# A nanobody against an XRE family transcriptional regulator

The starting design is a nanobody (VHH) that lies along a helix and the neighbouring loops of its target, an XRE family transcriptional regulator from Hyphomicrobiales. All structures and binding outcomes here are computational predictions, and none has been measured.

Target sequence: MTDLPSEDEVAGRAEYDWRPFGKLLRARLNDDGRGYRALAHVIGVTWTDLSRVTCGQAVAAHKVIAICDWMGISFRAFYIPPMNSDCCSESRVKRSAQISGGRR

Starting nanobody: QVQLQESGGGLVQPGGSLRLSCAASGRTIEDYDASWFRQAPGKEREFVAVALSGDDRIFYADSVQGRFTVSRDDAKNTVYLQMNSLKPEDTAVYYCAIRRDDDYGGYEKYWGQGTQVTVSA

Computed backbone of the complex, before any changes:
Amino acid sequence: MTDLPSEDEVAGRAEYDWRPFGKLLRARLNDDGRGYRALAHVIGVTWTDLSRVTCGQAVAAHKVIAICDWMGISFRAFYIPPMNSDCCSESRVKRSAQISGGRR
Amino acid sequence: QVQLQESGGGLVQPGGSLRLSCAASGRTIEDYDASWFRQAPGKEREFVAVALSGDDRIFYADSVQGRFTVSRDDAKNTVYLQMNSLKPEDTAVYYCAIRRDDDYGGYEKYWGQGTQVTVSA
């Protein structure tokens, strides 16, 4: 019944690199020093959202965007594009445009 | 003791380029994240770029993406910031920093003394 490909056959799926994202966020929150509760309010997320991200855990896309806007980086900085052409007829994954600065 | 010594700052015209260096001593930087920050007069210090340890990618602030490039030479214990297409709003004191988490749930972080970059028409 199901014809979904195995995980091995879908190599190169789009991903988000949560660990370095969380590491950078933790560094930035520490540098600010106001504390997670105050900064959650400034960023527009919950204290729990910050805690999850700093531990390398995923949060909803709109929370990622809010956090990235506060950090001054593109949310695409931690995006890992797919490695094959499943979604595109002529994908050149290694020659994709740089994933930064909103160009994609 | 750990010391970070920045160099390469100066006065440059808009559109110009500068290359900053940050030489570390007292600690090998291989296991540290290496980053650049800047602070303009009357403003808070802001993130510019970071090279995470164990990762060959560099992450940049939107305001400098495409214009600035970070590299690190672990053999020379040095981090570089190549700044191209400089704008007056890039005028600031630029700081190098290295950071790593320690085994006790805290972190180590060290800052350089800064180098002035002035972009003036």

Numbering is sequential along each chain and does not follow an antibody scheme. In the binder's CDR3, D101 forms a salt bridge with target R26 and K109 with target D31, while R99 rests on target A27 and Y107 on target N30. CDR1 pairs D33 with target K23. In CDR2, L52 meets target P20, R57 pairs with target D17, and F59 covers target A77 and F78. The framework also takes part, with F47 against target L24, R28 and I73, and D62 along target G72 to S74.

Each variant is built on and compared with the baseline, the best design so far.

## The nonpolar patch and the helix face

F59I/R99L is predicted to bind more tightly than the start. Binder I59 keeps the phenylalanine's contacts with target A77 and F78 and adds I73, so a branched aliphatic side chain may suit this nonpolar patch. Binder L99 only grazes target A27, but the swap removes a positive charge near target R26, plausibly easing repulsion.

The pose shifts: binder F37 meets target R28, binder D103 pairs with target R19, and binder Y107 hydrogen-bonds to target N30, while binder D33 loses its salt bridge. Neither swap can be credited alone, and both enter the baseline.

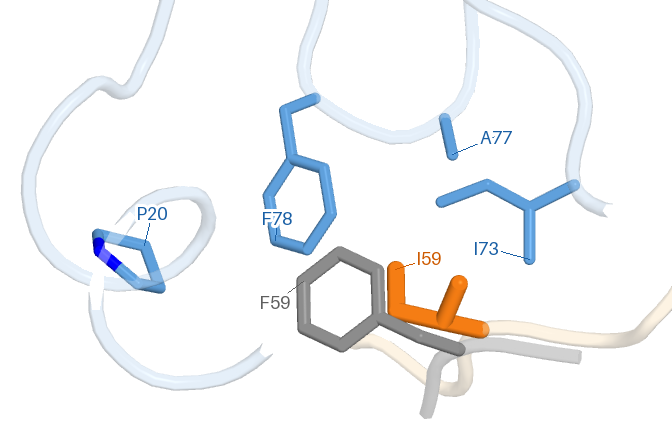
F59I beside target P20, I73, A77 and F78, with the old side chain gray, the new one orange and target residues blue. Each close-up shows one of several predicted models, with close polar atoms joined by dashes; the text goes by what most predictions agree on, which may be fewer bonds.

L99F/Y107Q ranks far worse. Binder F99 sits more fully on target A27 than leucine does. Binder Q107 gives up the tyrosine's packing and hydrogen bond at target N30, instead lying against target R26 and A27 and bonding to the backbone of K23. Binder D33 regains its salt bridge as D103 loses its own, and binder F47 and V50 gain contact with target L24. New contacts need not make a better interface.

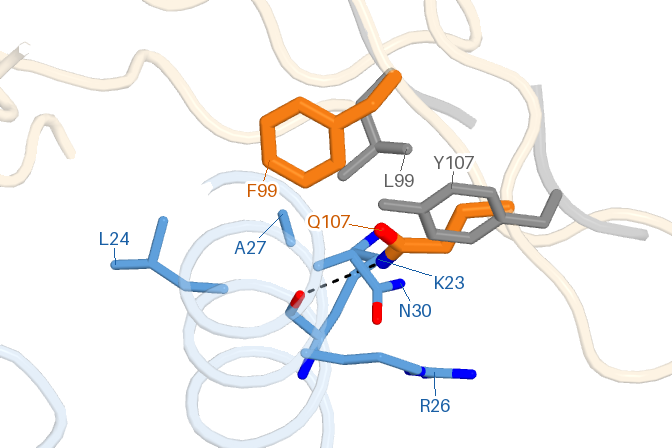
Y107Q and L99F near target K23, R26, A27 and N30, with the old binder laid onto the new pose.

## CDR3 and the target's charged side chains

D103Q/Y107T is predicted to bind far more weakly. Neutral Q103 in the binder loses the salt bridge to target R19 and finds no steady partner. The short T107 merely brushes target R26, leaving N30 behind. Binder D33 recovers its pairing with target K23, apparently too little compensation.

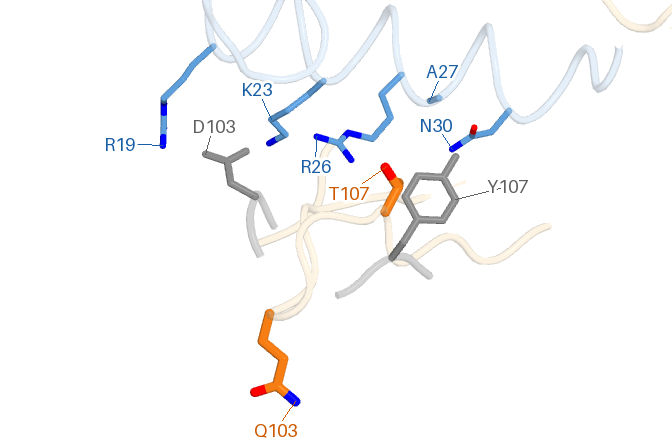
Y107T and D103Q with target R19, K23, R26 and N30.

I58P/D103Y ranks far below the baseline. Binder I58 has no steady target contact, though proline could distort CDR2, and tyrosine at 103 removes the charge facing target R19. The variant cannot be placed reliably on the target, so, as in any such case, explanations rest on the old contacts alone.

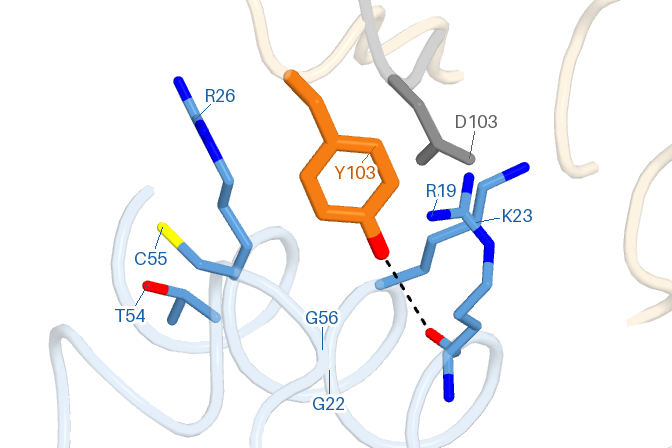
D103Y near target R19, K23, R26 and C55.

D101G/K109H is predicted to be very harmful. In the baseline, binder D101 makes a salt bridge with target R26 and a backbone hydrogen bond with K23, while binder K109 pairs with target D31. Glycine removes the acid and may loosen the loop, and histidine is mostly neutral. No dependable pose emerges to show which matters more.

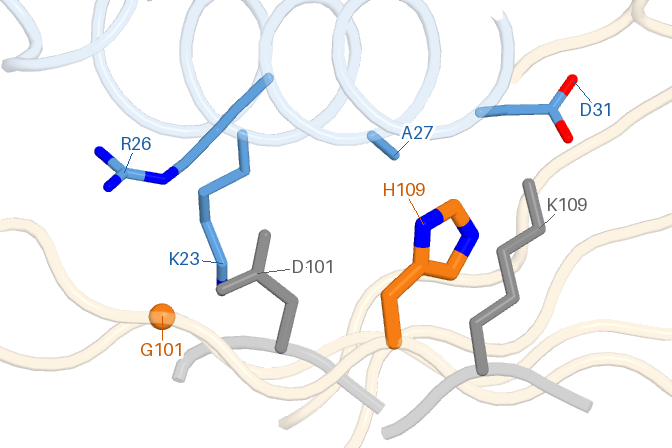
K109H and D101G with target K23, R26, A27 and D31.

## CDR2 packing and the middle of CDR3

I59F/Y107W is predicted to bind much worse, and its placement is uncertain. Binder position 59 returns to a ring where isoleucine fits against target I73, A77 and F78. Tryptophan keeps position 107 aromatic, but it is bulkier and lacks the hydroxyl, which may spoil the hydrogen bond to target N30.

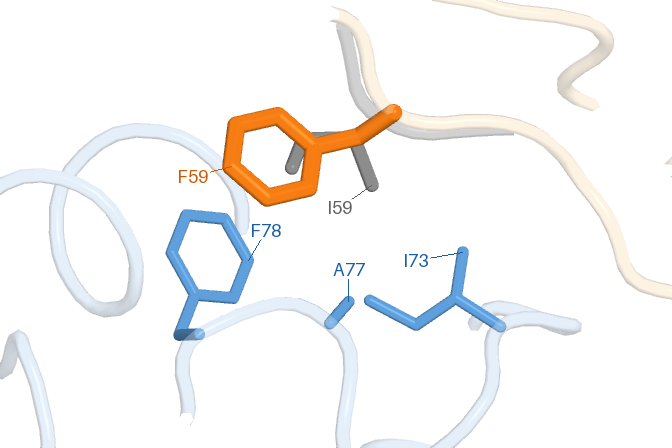
I59F beside target I73, A77 and F78, with the variant laid onto the earlier design's pose.

D101S/D103W ranks far worse. Binder S101 only skims target K23 and R26, and W103 lies against target R19, C55 and G56. In the shifted pose, binder L99 and Y107 settle on target A27 and binder D102 gains a backbone hydrogen bond with target R26, but Y107 loses its bond to target N30. The added packing seems a poor exchange for the salt bridges to target R19 and R26.

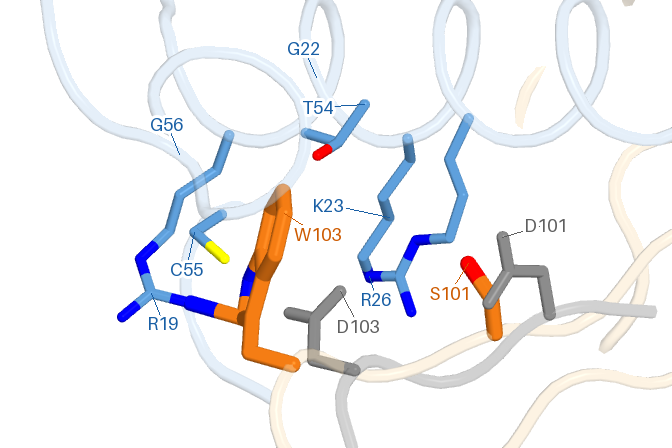
D103W and D101S among target R19, K23, R26, C55 and G56.

With I59T/D101S, predicted binding is much weaker. Threonine brings a smaller, polar side chain to target I73, A77 and F78, and serine cannot replace the aspartate's charge opposite target R26. Either could be costly, but the structure is too uncertain to say.

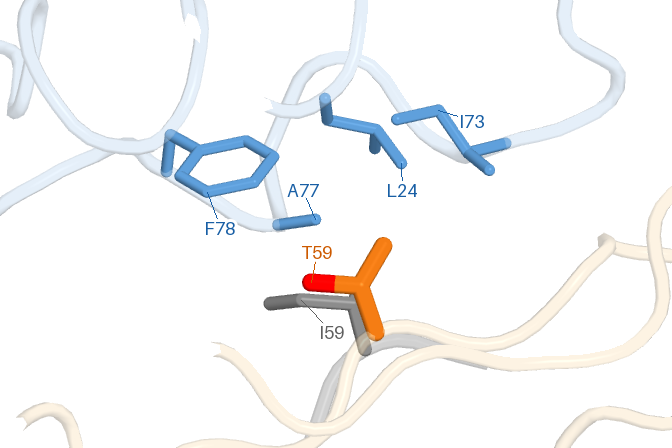
I59T with target L24, I73, A77 and F78.

## CDR3 beside target N30 and D31

D102S/K109H is predicted to bind better. Binder position 102 has no steady target contact before or after. Binder H109 trades the lysine's salt bridge with target D31 for packing against target A27 and N30. The pose shifts, restoring binder D33's salt bridge with target K23 and bringing binder F37 onto target L24, while binder D62 loses its hydrogen bonds to target G72 and S74 and its contact with I73.

The compact ring may seat better on the helix, though S102 could act indirectly. Since K109H is tolerated here, D101G looks the likelier cause of the earlier D101G/K109H result. Both D102S and K109H join the baseline.

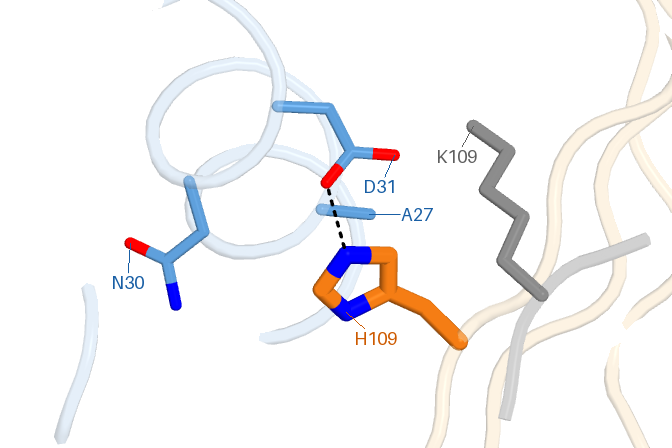
K109H beside target A27, N30 and D31.

## The loops around target K23, R26 and N30

D33N/Y107F ranks far worse than this new baseline and yields no trustworthy pose. Both swaps nearly preserve shape. Asparagine removes the binder's charge opposite target K23, and phenylalanine removes the hydroxyl from a tyrosine that leans on target R26 and hydrogen-bonds to N30. This suggests that the polar chemistry matters in at least one of these places.

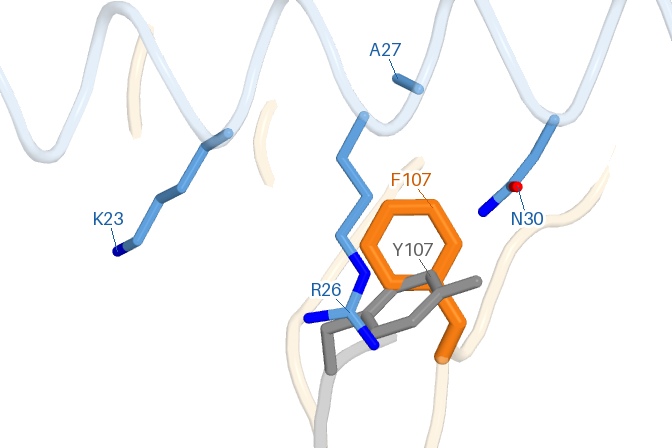
Y107F with target K23, R26, A27 and N30.

R57K/D101Y is predicted to bind far more weakly. Lysine keeps the binder's positive charge near target D17, but with less reach than arginine. Tyrosine replaces a small acid that lies against target K23 and pairs with R26. Losing that pairing is a plausible cause, although the new contacts cannot be established.

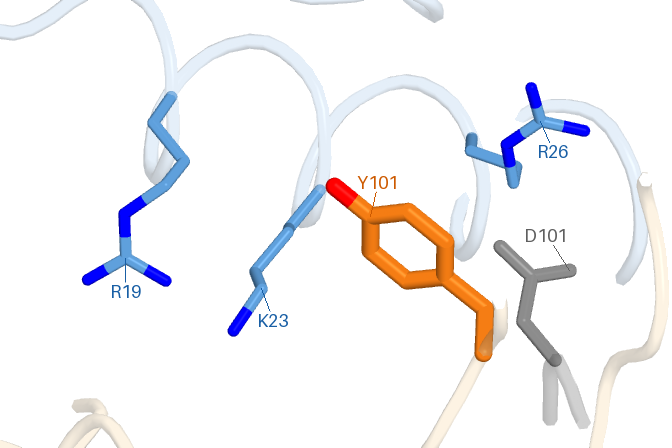
D101Y near target R19, K23 and R26.

The swaps D101A/Y107W are predicted to do considerable harm, leaving the binder's position unresolved. Both original residues touch target R26, the aspartate through charge and the tyrosine through packing. Changing them together may undo the hold on that arginine, along with the bond to target N30.

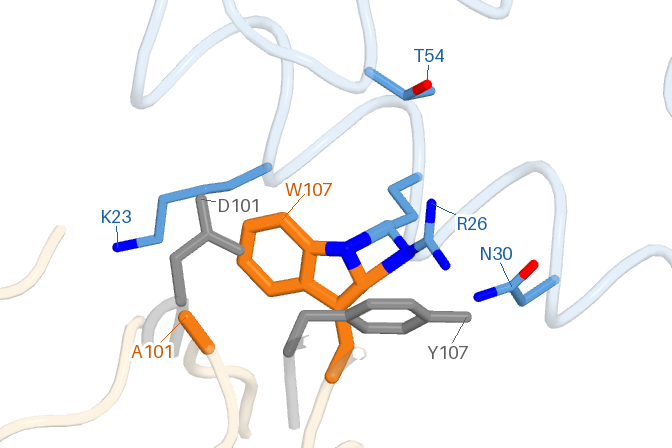
Y107W and D101A with target K23, R26, N30 and T54.

S35H/Y107W ranks much worse. Binder S35, in CDR1, only just reaches target L24, and histidine might crowd that spot. Tryptophan again replaces the tyrosine serving target R26 and N30. Without a reliable pose or separate swaps, these effects cannot be told apart.

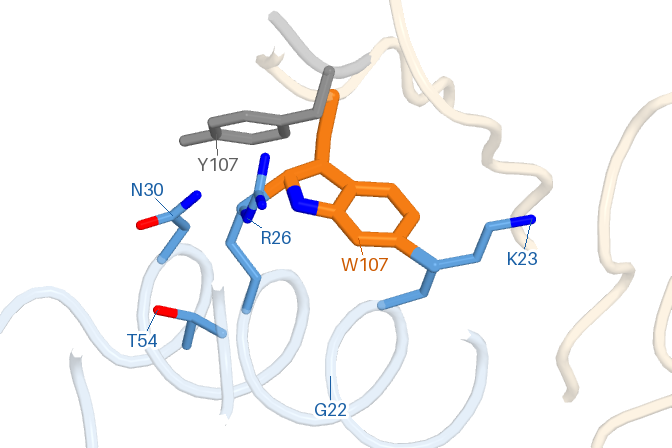
Y107W among target G22, K23, R26, N30 and T54.

## The target's loops and the adjoining helix

R57W/I59M is predicted to bind far worse. Tryptophan cannot reproduce binder R57's salt bridge with target D17, and methionine offers target A77 and F78 a flexible chain in place of a branched one. No clear pose results, so added hydrophobic surface in CDR2 does not seem sufficient.

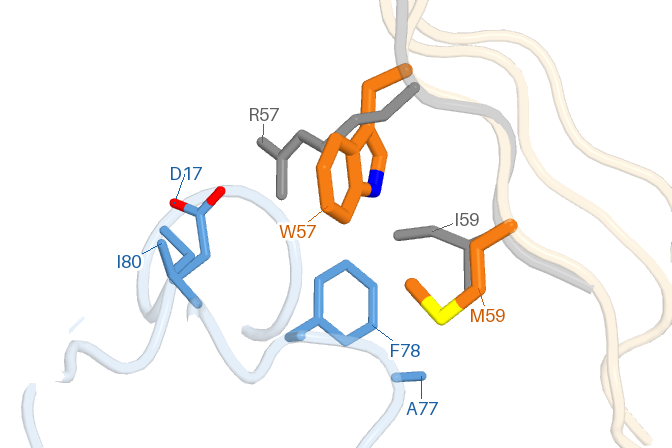
I59M and R57W near target D17, A77, F78 and I80, with the variant laid onto the earlier design's pose.

I59F/Y107W, now made on the baseline carrying S102 and H109, again ranks far worse and has no settled placement. It replaces the binder's isoleucine on target A77 and F78 and its tyrosine on target R26 and N30. The revised CDR3 does not rescue this pair.

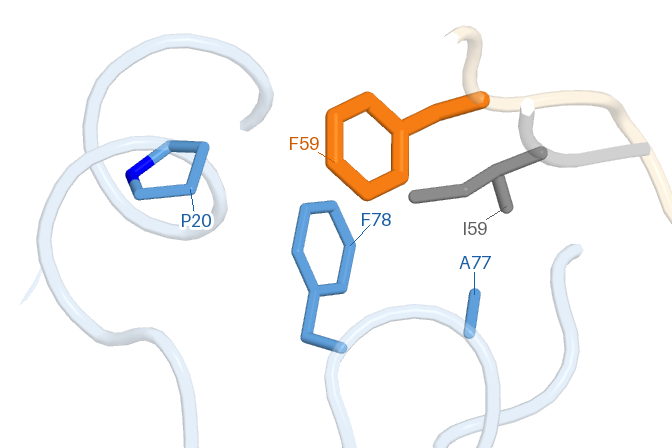
I59F beside target P20, A77 and F78.

For S35G/Y107K, predicted binding is far weaker. Glycine removes the binder's small side chain near target L24. Lysine replaces the ring resting on target R26 with a positive charge that could repel it, and may forfeit the bond to target N30. The modelled complex is too doubtful to confirm this.

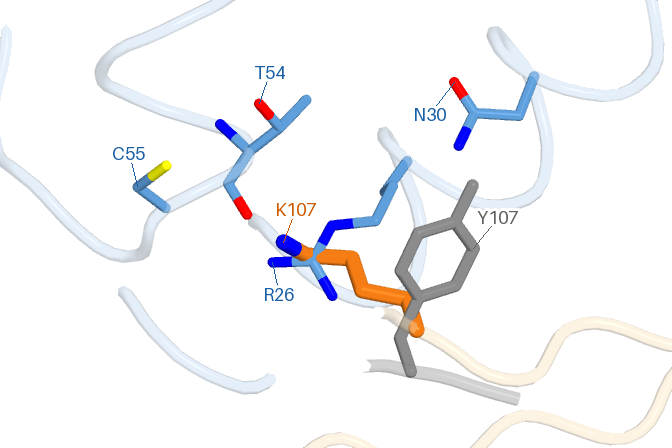
Y107K near target R26, N30, T54 and C55, with the variant laid onto the earlier design's pose.

I59F/D101W is predicted to be strongly harmful, with no credible pose. Phenylalanine adds bulk at target A77 and F78, and tryptophan puts a large neutral ring where the binder's aspartate pairs with target R26. The starting design docks with F59, which points tentatively to D101W as the greater problem.

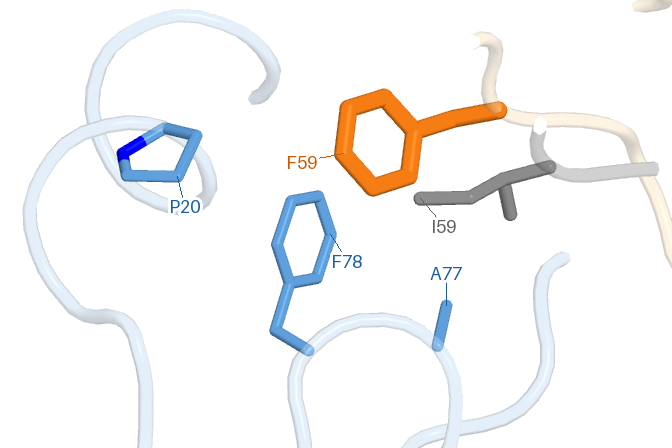
I59F with target P20, A77 and F78.

## What this target wants from a binder

The best design overall carries F59I/R99L/D102S/K109H. It ranks far better than the start, and its interface is predicted with confidence.

Final nanobody: QVQLQESGGGLVQPGGSLRLSCAASGRTIEDYDASWFRQAPGKEREFVAVALSGDDRIIYADSVQGRFTVSRDDAKNTVYLQMNSLKPEDTAVYYCAILRDSDYGGYEHYWGQGTQVTVSA

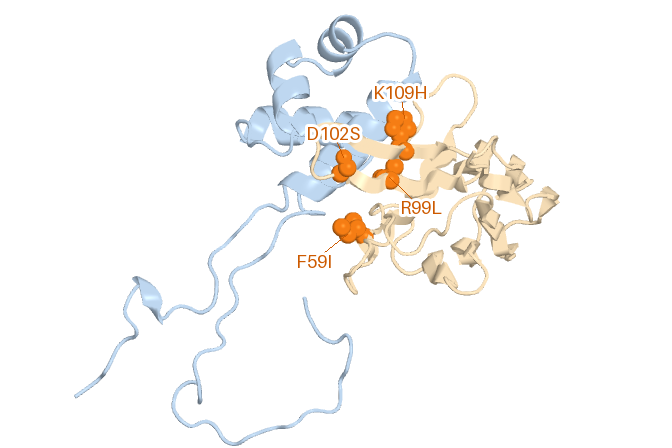
The final complex, with the target pale blue, the binder pale orange and side chains that differ from the start as orange spheres.

Along the target's helix, the predictions favor uncharged packing bordered by matching charges. Binder L99 lies on target K23, L24 and A27, and binder H109 on target A27 and N30. The binder's acids D33 and D101 pair with target K23 and R26 respectively. Binder Y107 supplies both a ring for target R26 and a hydrogen bond for N30.

At the target's loops, they favor a branched hydrophobic side chain at binder 59 against target A77 and F78, with binder R57 facing target D17 and L52 on target P20. The unchanged framework completes the interface: F37 meets target L24 and R28, F47 meets target L24 and I73, E44 pairs with target R28 and R34, and W111 rests on target A27 and D31.

The predictions argue against a positive charge beside target R26 and against trading salt bridges for aromatic bulk. Every variant replacing binder D101, Y107, R57 or I59 ranks far worse. So does every one replacing D103, although its pairing with target R19 is not among the final contacts. Because all swaps come in pairs, these preferences are inferences, best supported for keeping aspartate at 101 and tyrosine at 107.